Substitutions in a nanobody modelled against a MAC-inhibitory protein

The starting design is a 113-residue nanobody that rests its three CDR loops against the strands and a helix of a MAC-inhibitory protein from Otophysi fishes. Structures and outcomes alike are computed rather than measured, so every effect on binding is a prediction.

Target sequence: MKSLFSLLLILLTIHSVNTLKCYICSSKTTNDECNLNSEECQAPFDACMTTVAKLGAVKGIVKTCSNSKVCTGAASVASMDNNGNGVQISCCTSRLCNTSGAASIKAQRWLMLLPLILLSLLIRQHT

Starting nanobody: DVQLQASGGGSVQAGGSLRLSCVASQNISSMYIGGWYRQVPGSQRERVALIVGDFTLSAGSVEGRFTISRDNAKNSIYLQMNNLKPEDSAVYYCRAADSGSYWGQGTQVTVSS

Computed backbone of the complex, before any changes:
Amino acid sequence: MKSLFSLLLILLTIHSVNTLKCYICSSKTTNDECNLNSEECQAPFDACMTTVAKLGAVKGIVKTCSNSKVCTGAASVASMDNNGNGVQISCCTSRLCNTSGAASIKAQRWLMLLPLILLSLLIRQHT
Amino acid sequence: DVQLQASGGGSVQAGGSLRLSCVASQNISSMYIGGWYRQVPGSQRERVALIVGDFTLSAGSVEGRFTISRDNAKNSIYLQMNNLKPEDSAVYYCRAADSGSYWGQGTQVTVSS
Repeated sequence: MKSLFSLLLILLTIHSVNTLKCYICSSKTTNDECNLNSEECQAPFDACMTTVAKLGAVKGIVKTCSNSKVCTGAASVASMDNNGNGVQISCCTSRLCNTSGAASIKAQRWLMLLPLILLSLLIRQHT
Repeated sequence: DVQLQASGGGSVQAGGSLRLSCVASQNISSMYIGGWYRQVPGSQRERVALIVGDFTLSAGSVEGRFTISRDNAKNSIYLQMNNLKPEDSAVYYCRAADSGSYWGQGTQVTVSS
């Protein structure tokens, strides 16, 4: 009796977790506008994608369900210059994970320096 | 190795139109990211239009005169240029990306006043 109820509970949770949900917007100028709507992704979409594009004063943000292979490929070739012109694509695979409109591994230079700072502090302790 | 072939350049009077084409020399999957760039001698290469999936964006300097499009069945990206001005004269380059990044050879556009 209790094991059947536990199996039903597990099956129900598996169904809820198996559907990916993403923020969806077709073209907005701000990230907050891009986070107003969301949808459950239809097969075969298994990733959430955010695209940020800028050409001078003109900017657009798009969020959608995507295929993870397509998204990762596009993200690897997308580029932004130092003025923020170009395209940046971010991919993620958990529910509603595409909240950021400017997320970039390259934009977090401060976090990349953290291991070096910790290493230099450790060296100072031993000298 | 994948090559992009840009074509459709030429000489045209001000106010005229040209359509540039950029075709992959081998099959590439979708050309998910596409773009058109232009360069005048002595200047940096400038982005004039982008396409990412179904999303398109044109630079303010071309003010809706230029429209980028993609035809995945033909492995092609296009730039429709309308109401051309002498300042649009440049060498135009295309770029496409899906899992690699590819550049086309330039095509000259010359707009006479």

Numbering is sequential along each chain, without an antibody scheme. The interface is largely nonpolar. In CDR2, binder L50, V52, F55, L57 and A59 cover the target's strands. Binder Y32 and I33 of CDR1 and A97 of CDR3 lie around its helix, and framework R47 hydrogen-bonds to the backbone of target N85. Each step alters the incumbent, the best design so far.

As far as predicted binding goes, V52->G + S58->Y is detrimental. In CDR2, binder V52 lies against target T51 and V87, while S58 only grazes target L55 and V58. The variant has no reliable pose. Glycine removes a packing side chain and may loosen the loop, but the added tyrosine could also be responsible.

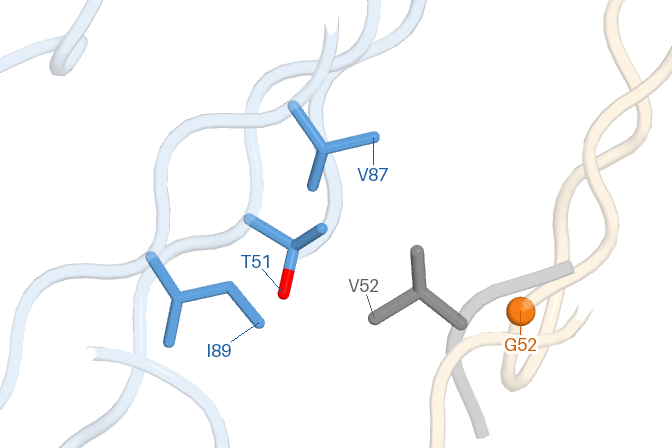
V52->G is shown with target T51, V87 and I89, with the old side chain gray, the new one orange and the target's residues blue. The close-ups each come from a single predicted structure, whose polar contacts are dashed; the description keeps to bonds found in a majority of the models.

Modelling places L50->S below the incumbent. The binder's leucine covers target L55, G86 and V87, and with serine the complex cannot be modelled confidently. A small hydroxyl side chain probably leaves this hydrophobic patch uncovered.

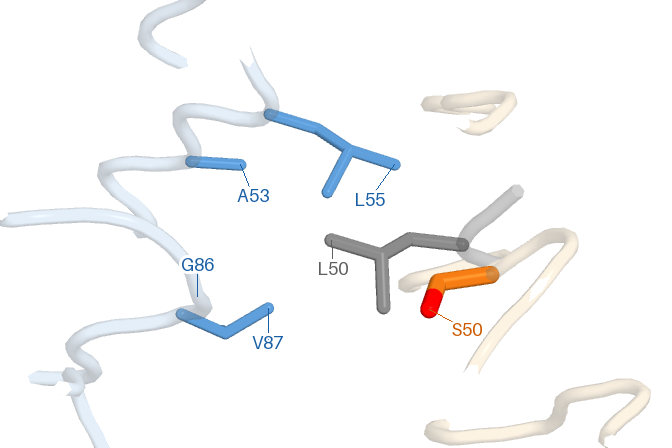
L50->S is shown with target A53, L55, G86 and V87.

The binding outlook for F55->R is likely negative. The CDR2 phenylalanine rests on target S27, G60 and V62, whereas the arginine variant finds no dependable placement. These uncharged residues offer no counter-charge, which may explain the loss.

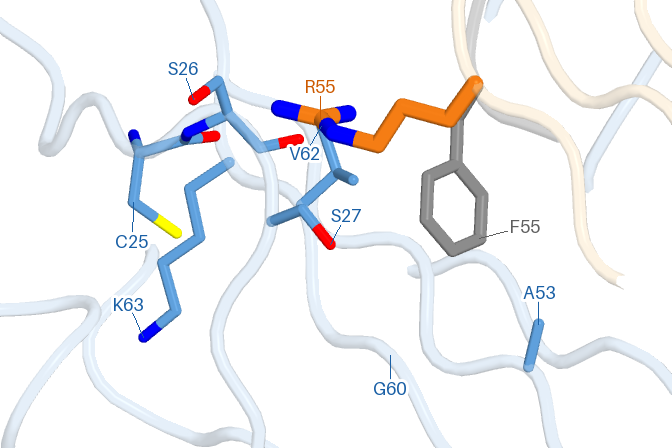
F55->R, laid onto the earlier design's pose, is shown near target S27, G60 and V62.

For binding the target, Y32->D is predicted to be detrimental. The CDR1 tyrosine contacts target M49, V70 and A74, and the pose becomes uncertain with aspartate. Burying a carboxylate among nonpolar side chains would presumably be costly.

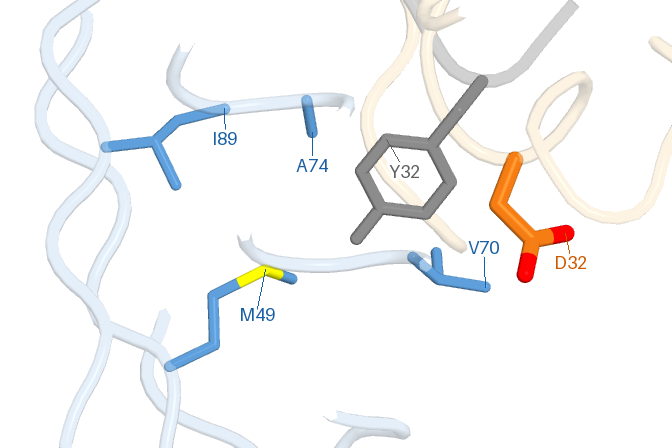
Y32->D is shown with target M49, V70, A74 and I89.

F55->H + R95->L falls below the incumbent in the prediction, and no trustworthy pose emerges. Histidine puts a more polar ring where phenylalanine meets target S27, G60 and V62. Binder R95, in CDR3, has no stable target contact at this stage, but its replacement may still contribute.

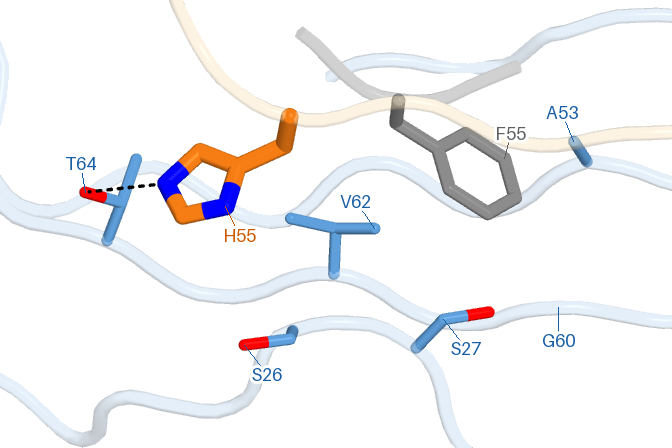
F55->H is shown near target S27, G60 and V62.

The predicted outlook for L50->R + G100->E is strongly negative, and the binding mode is unresolved. Arginine brings a charge to the patch of target L55, G86 and V87 that leucine covers. Binder G100 makes no persistent contact, though glutamate there could alter the shape of CDR3.

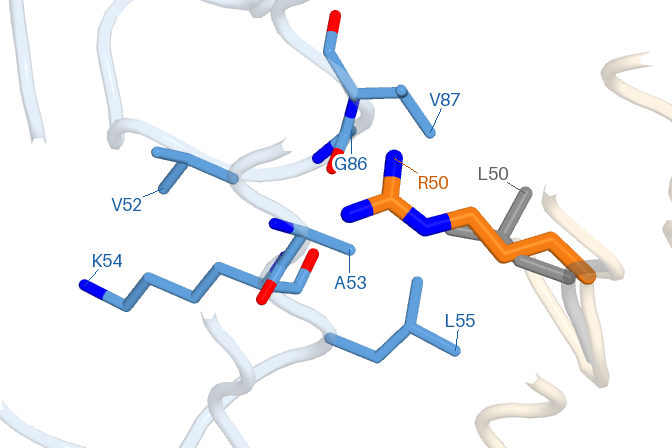
L50->R, laid onto the earlier design's pose, is shown near target L55, G86 and V87.

In terms of modelled binding, I33->V is detrimental. Binder I33 reaches target A74, A78 and I89, and the valine variant cannot be placed with confidence. In this design, the one extra carbon of isoleucine may be needed to span those residues.

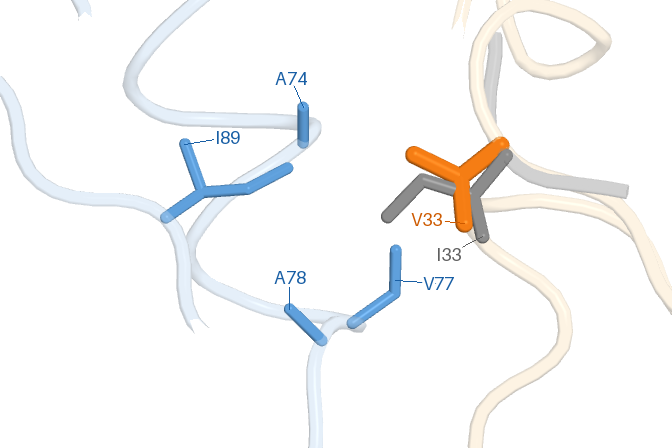
I33->V is shown with target A74, V77, A78 and I89.

The calculation puts D98->N above the incumbent, and it is carried forward. The CDR3 aspartate only brushes target V77, whereas asparagine forms a backbone-to-backbone hydrogen bond with target A74. Binder Y32 also gains target I89, while I33 loses A74. Since the bond involves the main chain, the side chain probably acts indirectly, with the loss of charge letting the loop settle against the helix.

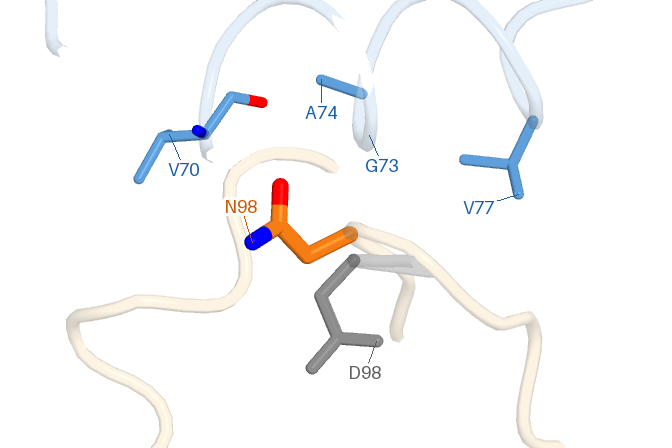
D98->N is shown with target V70, G73, A74 and V77.

The binding outlook for Y32->Q + R95->F is likely negative. Glutamine keeps target M49 and A74 but loses I89. In the incumbent, binder R95 now hydrogen-bonds to the backbone of target V77, which phenylalanine cannot do with its ring. Either loss could account for the result.

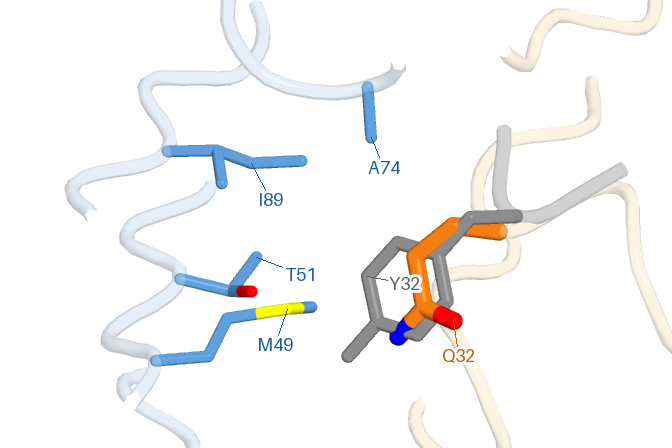
Y32->Q is shown with target M49, T51, A74 and I89.

As far as predicted binding goes, Y32->F + F55->V + L57->F is severely detrimental, and no credible pose remains. Binder position 32 loses its hydroxyl, position 55 shrinks over target S27, A53, G60 and V62, and position 57 grows against target A53, K54, L55 and V58. All the new residues are hydrophobic, so shape may be the difficulty, though no single substitution can be blamed.

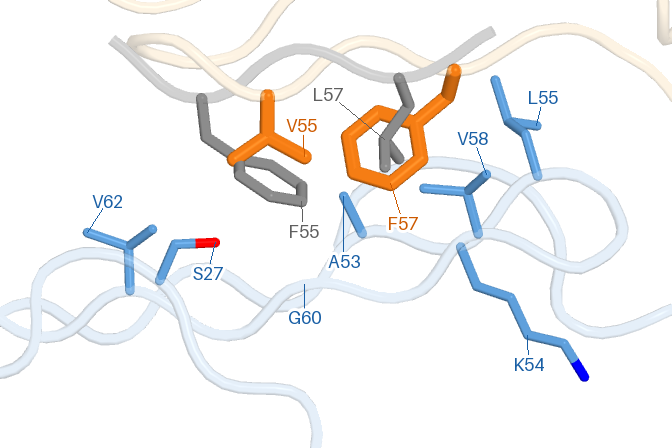
L57->F and F55->V are shown near target S27, A53, L55, V58 and V62.

Modelling ranks M31->F + G53->R + A97->L above the incumbent, and all three are retained. Binder position 31 has no steady contact before or after. In CDR2, R53 hydrogen-bonds to target T64 where glycine made no lasting contact, and L97 presents a larger side chain to target V77, which alanine also touched. Binder V52 trades target V87 for V62, F55 gains K59 and S101 gains V77, while Y32 loses A74 and I33 loses A78. The new hydrogen bond plausibly helps, but its share is not isolated.

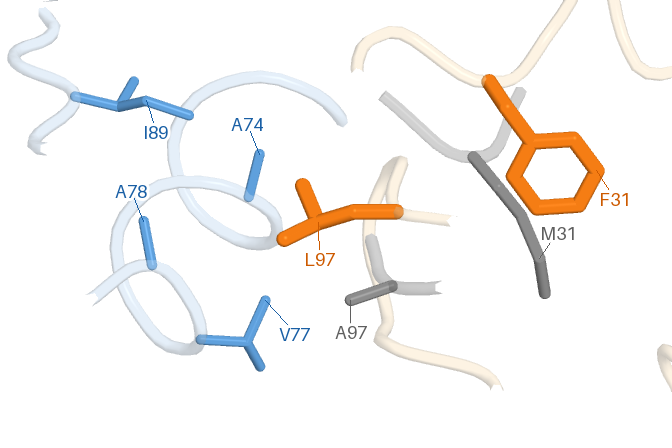
A97->L and M31->F are shown with target A74, V77, A78 and I89.

The binding outlook for L57->I + S58->M is likely neutral, so the incumbent stays. Isoleucine meets the same target residues as leucine, A53, K54, L55 and V58, and methionine skims target L55 just as serine does. This site appears to accept either aliphatic isomer.

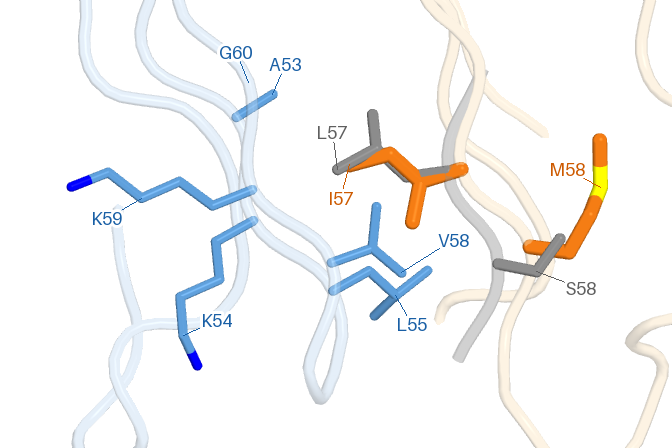
L57->I and S58->M are shown near target A53, K54, L55 and V58.

For binding the target, I33->W is predicted to be highly detrimental. Isoleucine here contacts target V87, and tryptophan adds V77 and A78, but binder N98 loses its backbone bond to target A74. The bulky ring probably pushes CDR3 off the helix, so touching more of the target brings no benefit.

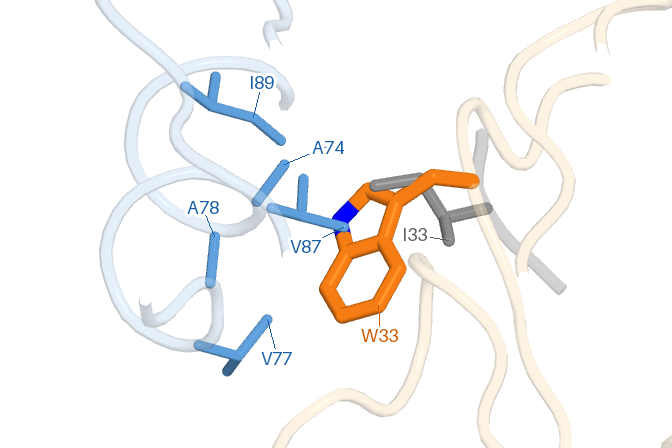
I33->W is shown with target A74, V77, A78, V87 and I89.

F55->Q + S99->M + S101->W lands far below the incumbent in the prediction, without a dependable pose. Glutamine makes a polar residue of the one covering target S27, V58, K59 and G60. In CDR3, larger side chains replace S99, which lightly touches target K69, V70, G73 and A74, and S101, which rests on V77. Both polarity and crowding are possible causes.

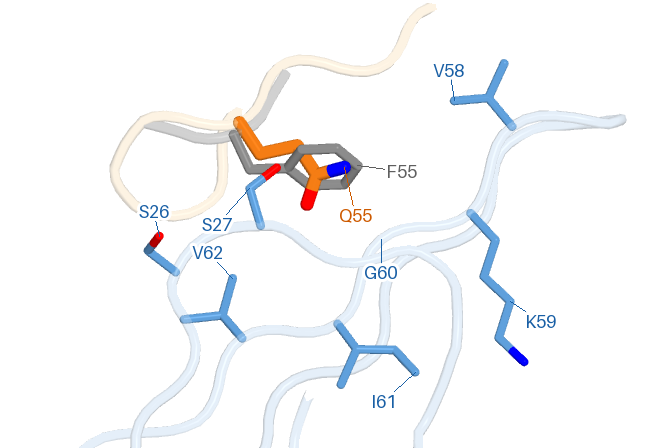
F55->Q is shown near target S27, V58, K59 and G60.

The binding outlook for F55->L is likely positive, and it enters the incumbent. The binder's leucine keeps target S27 and G60 and exchanges V58 and K59 for V62. It may fit this surface better than a flat ring while staying nonpolar, unlike arginine, histidine and glutamine, and reaching farther than valine. Of those four, however, only arginine was tried alone.

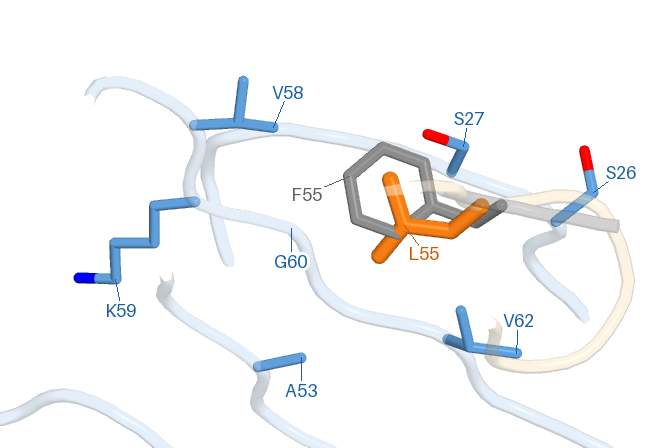
F55->L is shown near target S27, G60 and V62.

In terms of modelled binding, I33->V is neutral on this incumbent and is not kept. The binder side chain swaps target I89 for V87. The same substitution was unfavorable in the starting design, which suggests that contacts gained since then make the extra carbon dispensable.

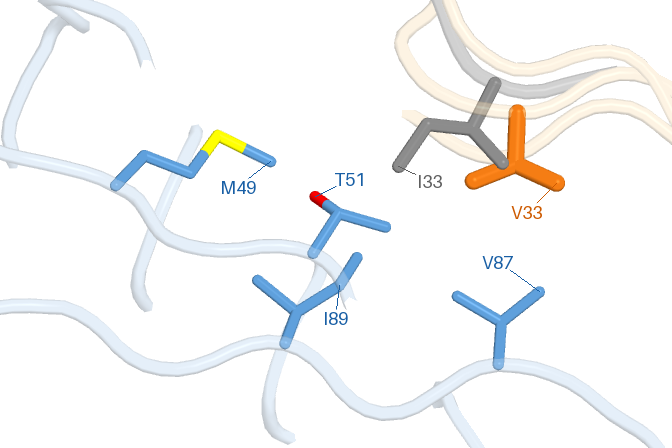
I33->V is shown with target M49, T51, V87 and I89.

The calculation places Y32->P + I33->V above the incumbent, and both are adopted. Binder Y32 has by now lost steady contact, whereas proline sits against target M49, V70 and A74. Valine again exchanges target I89 for V87. Because valine alone was neutral on the same incumbent, the gain probably comes from proline, alone or in concert with it. Its compact ring may both fill the nonpolar site and stiffen CDR1.

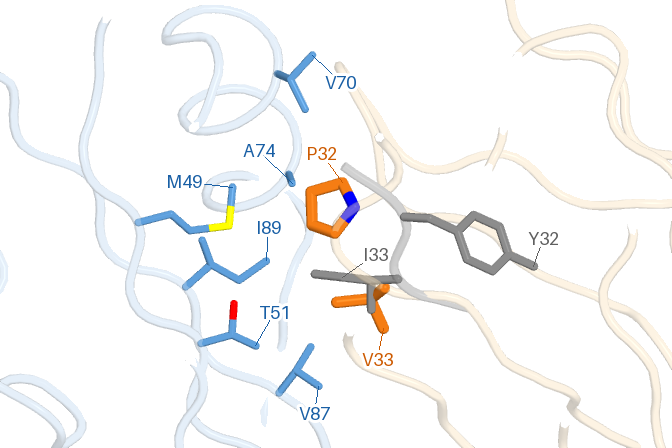
Y32->P and I33->V are shown with target M49, T51, V70, A74, V87 and I89.

The best design overall thus carries M31->F + Y32->P + I33->V + G53->R + F55->L + A97->L + D98->N. It is predicted to bind far better than the start, with a confidently modelled interface.

Final nanobody: DVQLQASGGGSVQAGGSLRLSCVASQNISSFPVGGWYRQVPGSQRERVALIVRDLTLSAGSVEGRFTISRDNAKNSIYLQMNNLKPEDSAVYYCRALNSGSYWGQGTQVTVSS

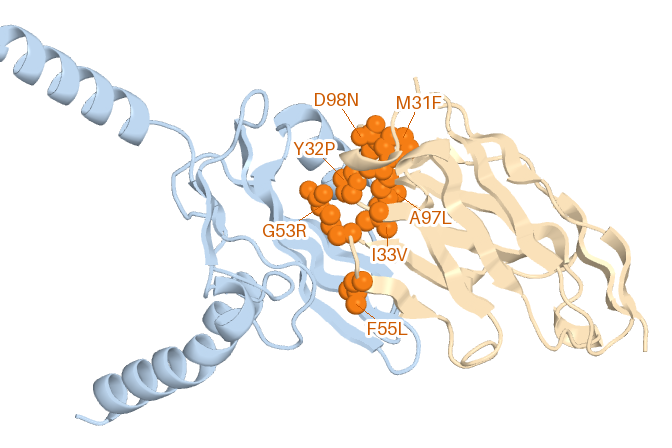
The whole final complex is shown with the target pale blue, the binder pale orange and the side chains that differ from the start as orange spheres.

Against this target, the predictions favor well-fitted nonpolar side chains supported by a few polar contacts. On the strands, they favor binder leucine 50 over target L55 and G86, valine 52 over T51 and V62, leucine 55 over S27, G60 and V62, and leucine or isoleucine 57 along A53 to V58. In CDR1, they favor proline 32 against target M49, V70 and A74, beside a modest aliphatic residue at 33. Along the helix, they favor neutral asparagine 98, whose backbone bonds to target A74.

The final model also has binder R95 bonded to the backbone of target V77, and R47 bonded to target S79 and N85 and salt-bridged to D81. Binder R53 ends up lying against target V62 and T64, and L97 against A78, though none of these four positions was varied alone. The predictions argue against charged or polar replacements at binder positions 32, 50 and 55, and against bulk at 33 that costs CDR3 its hold on the helix.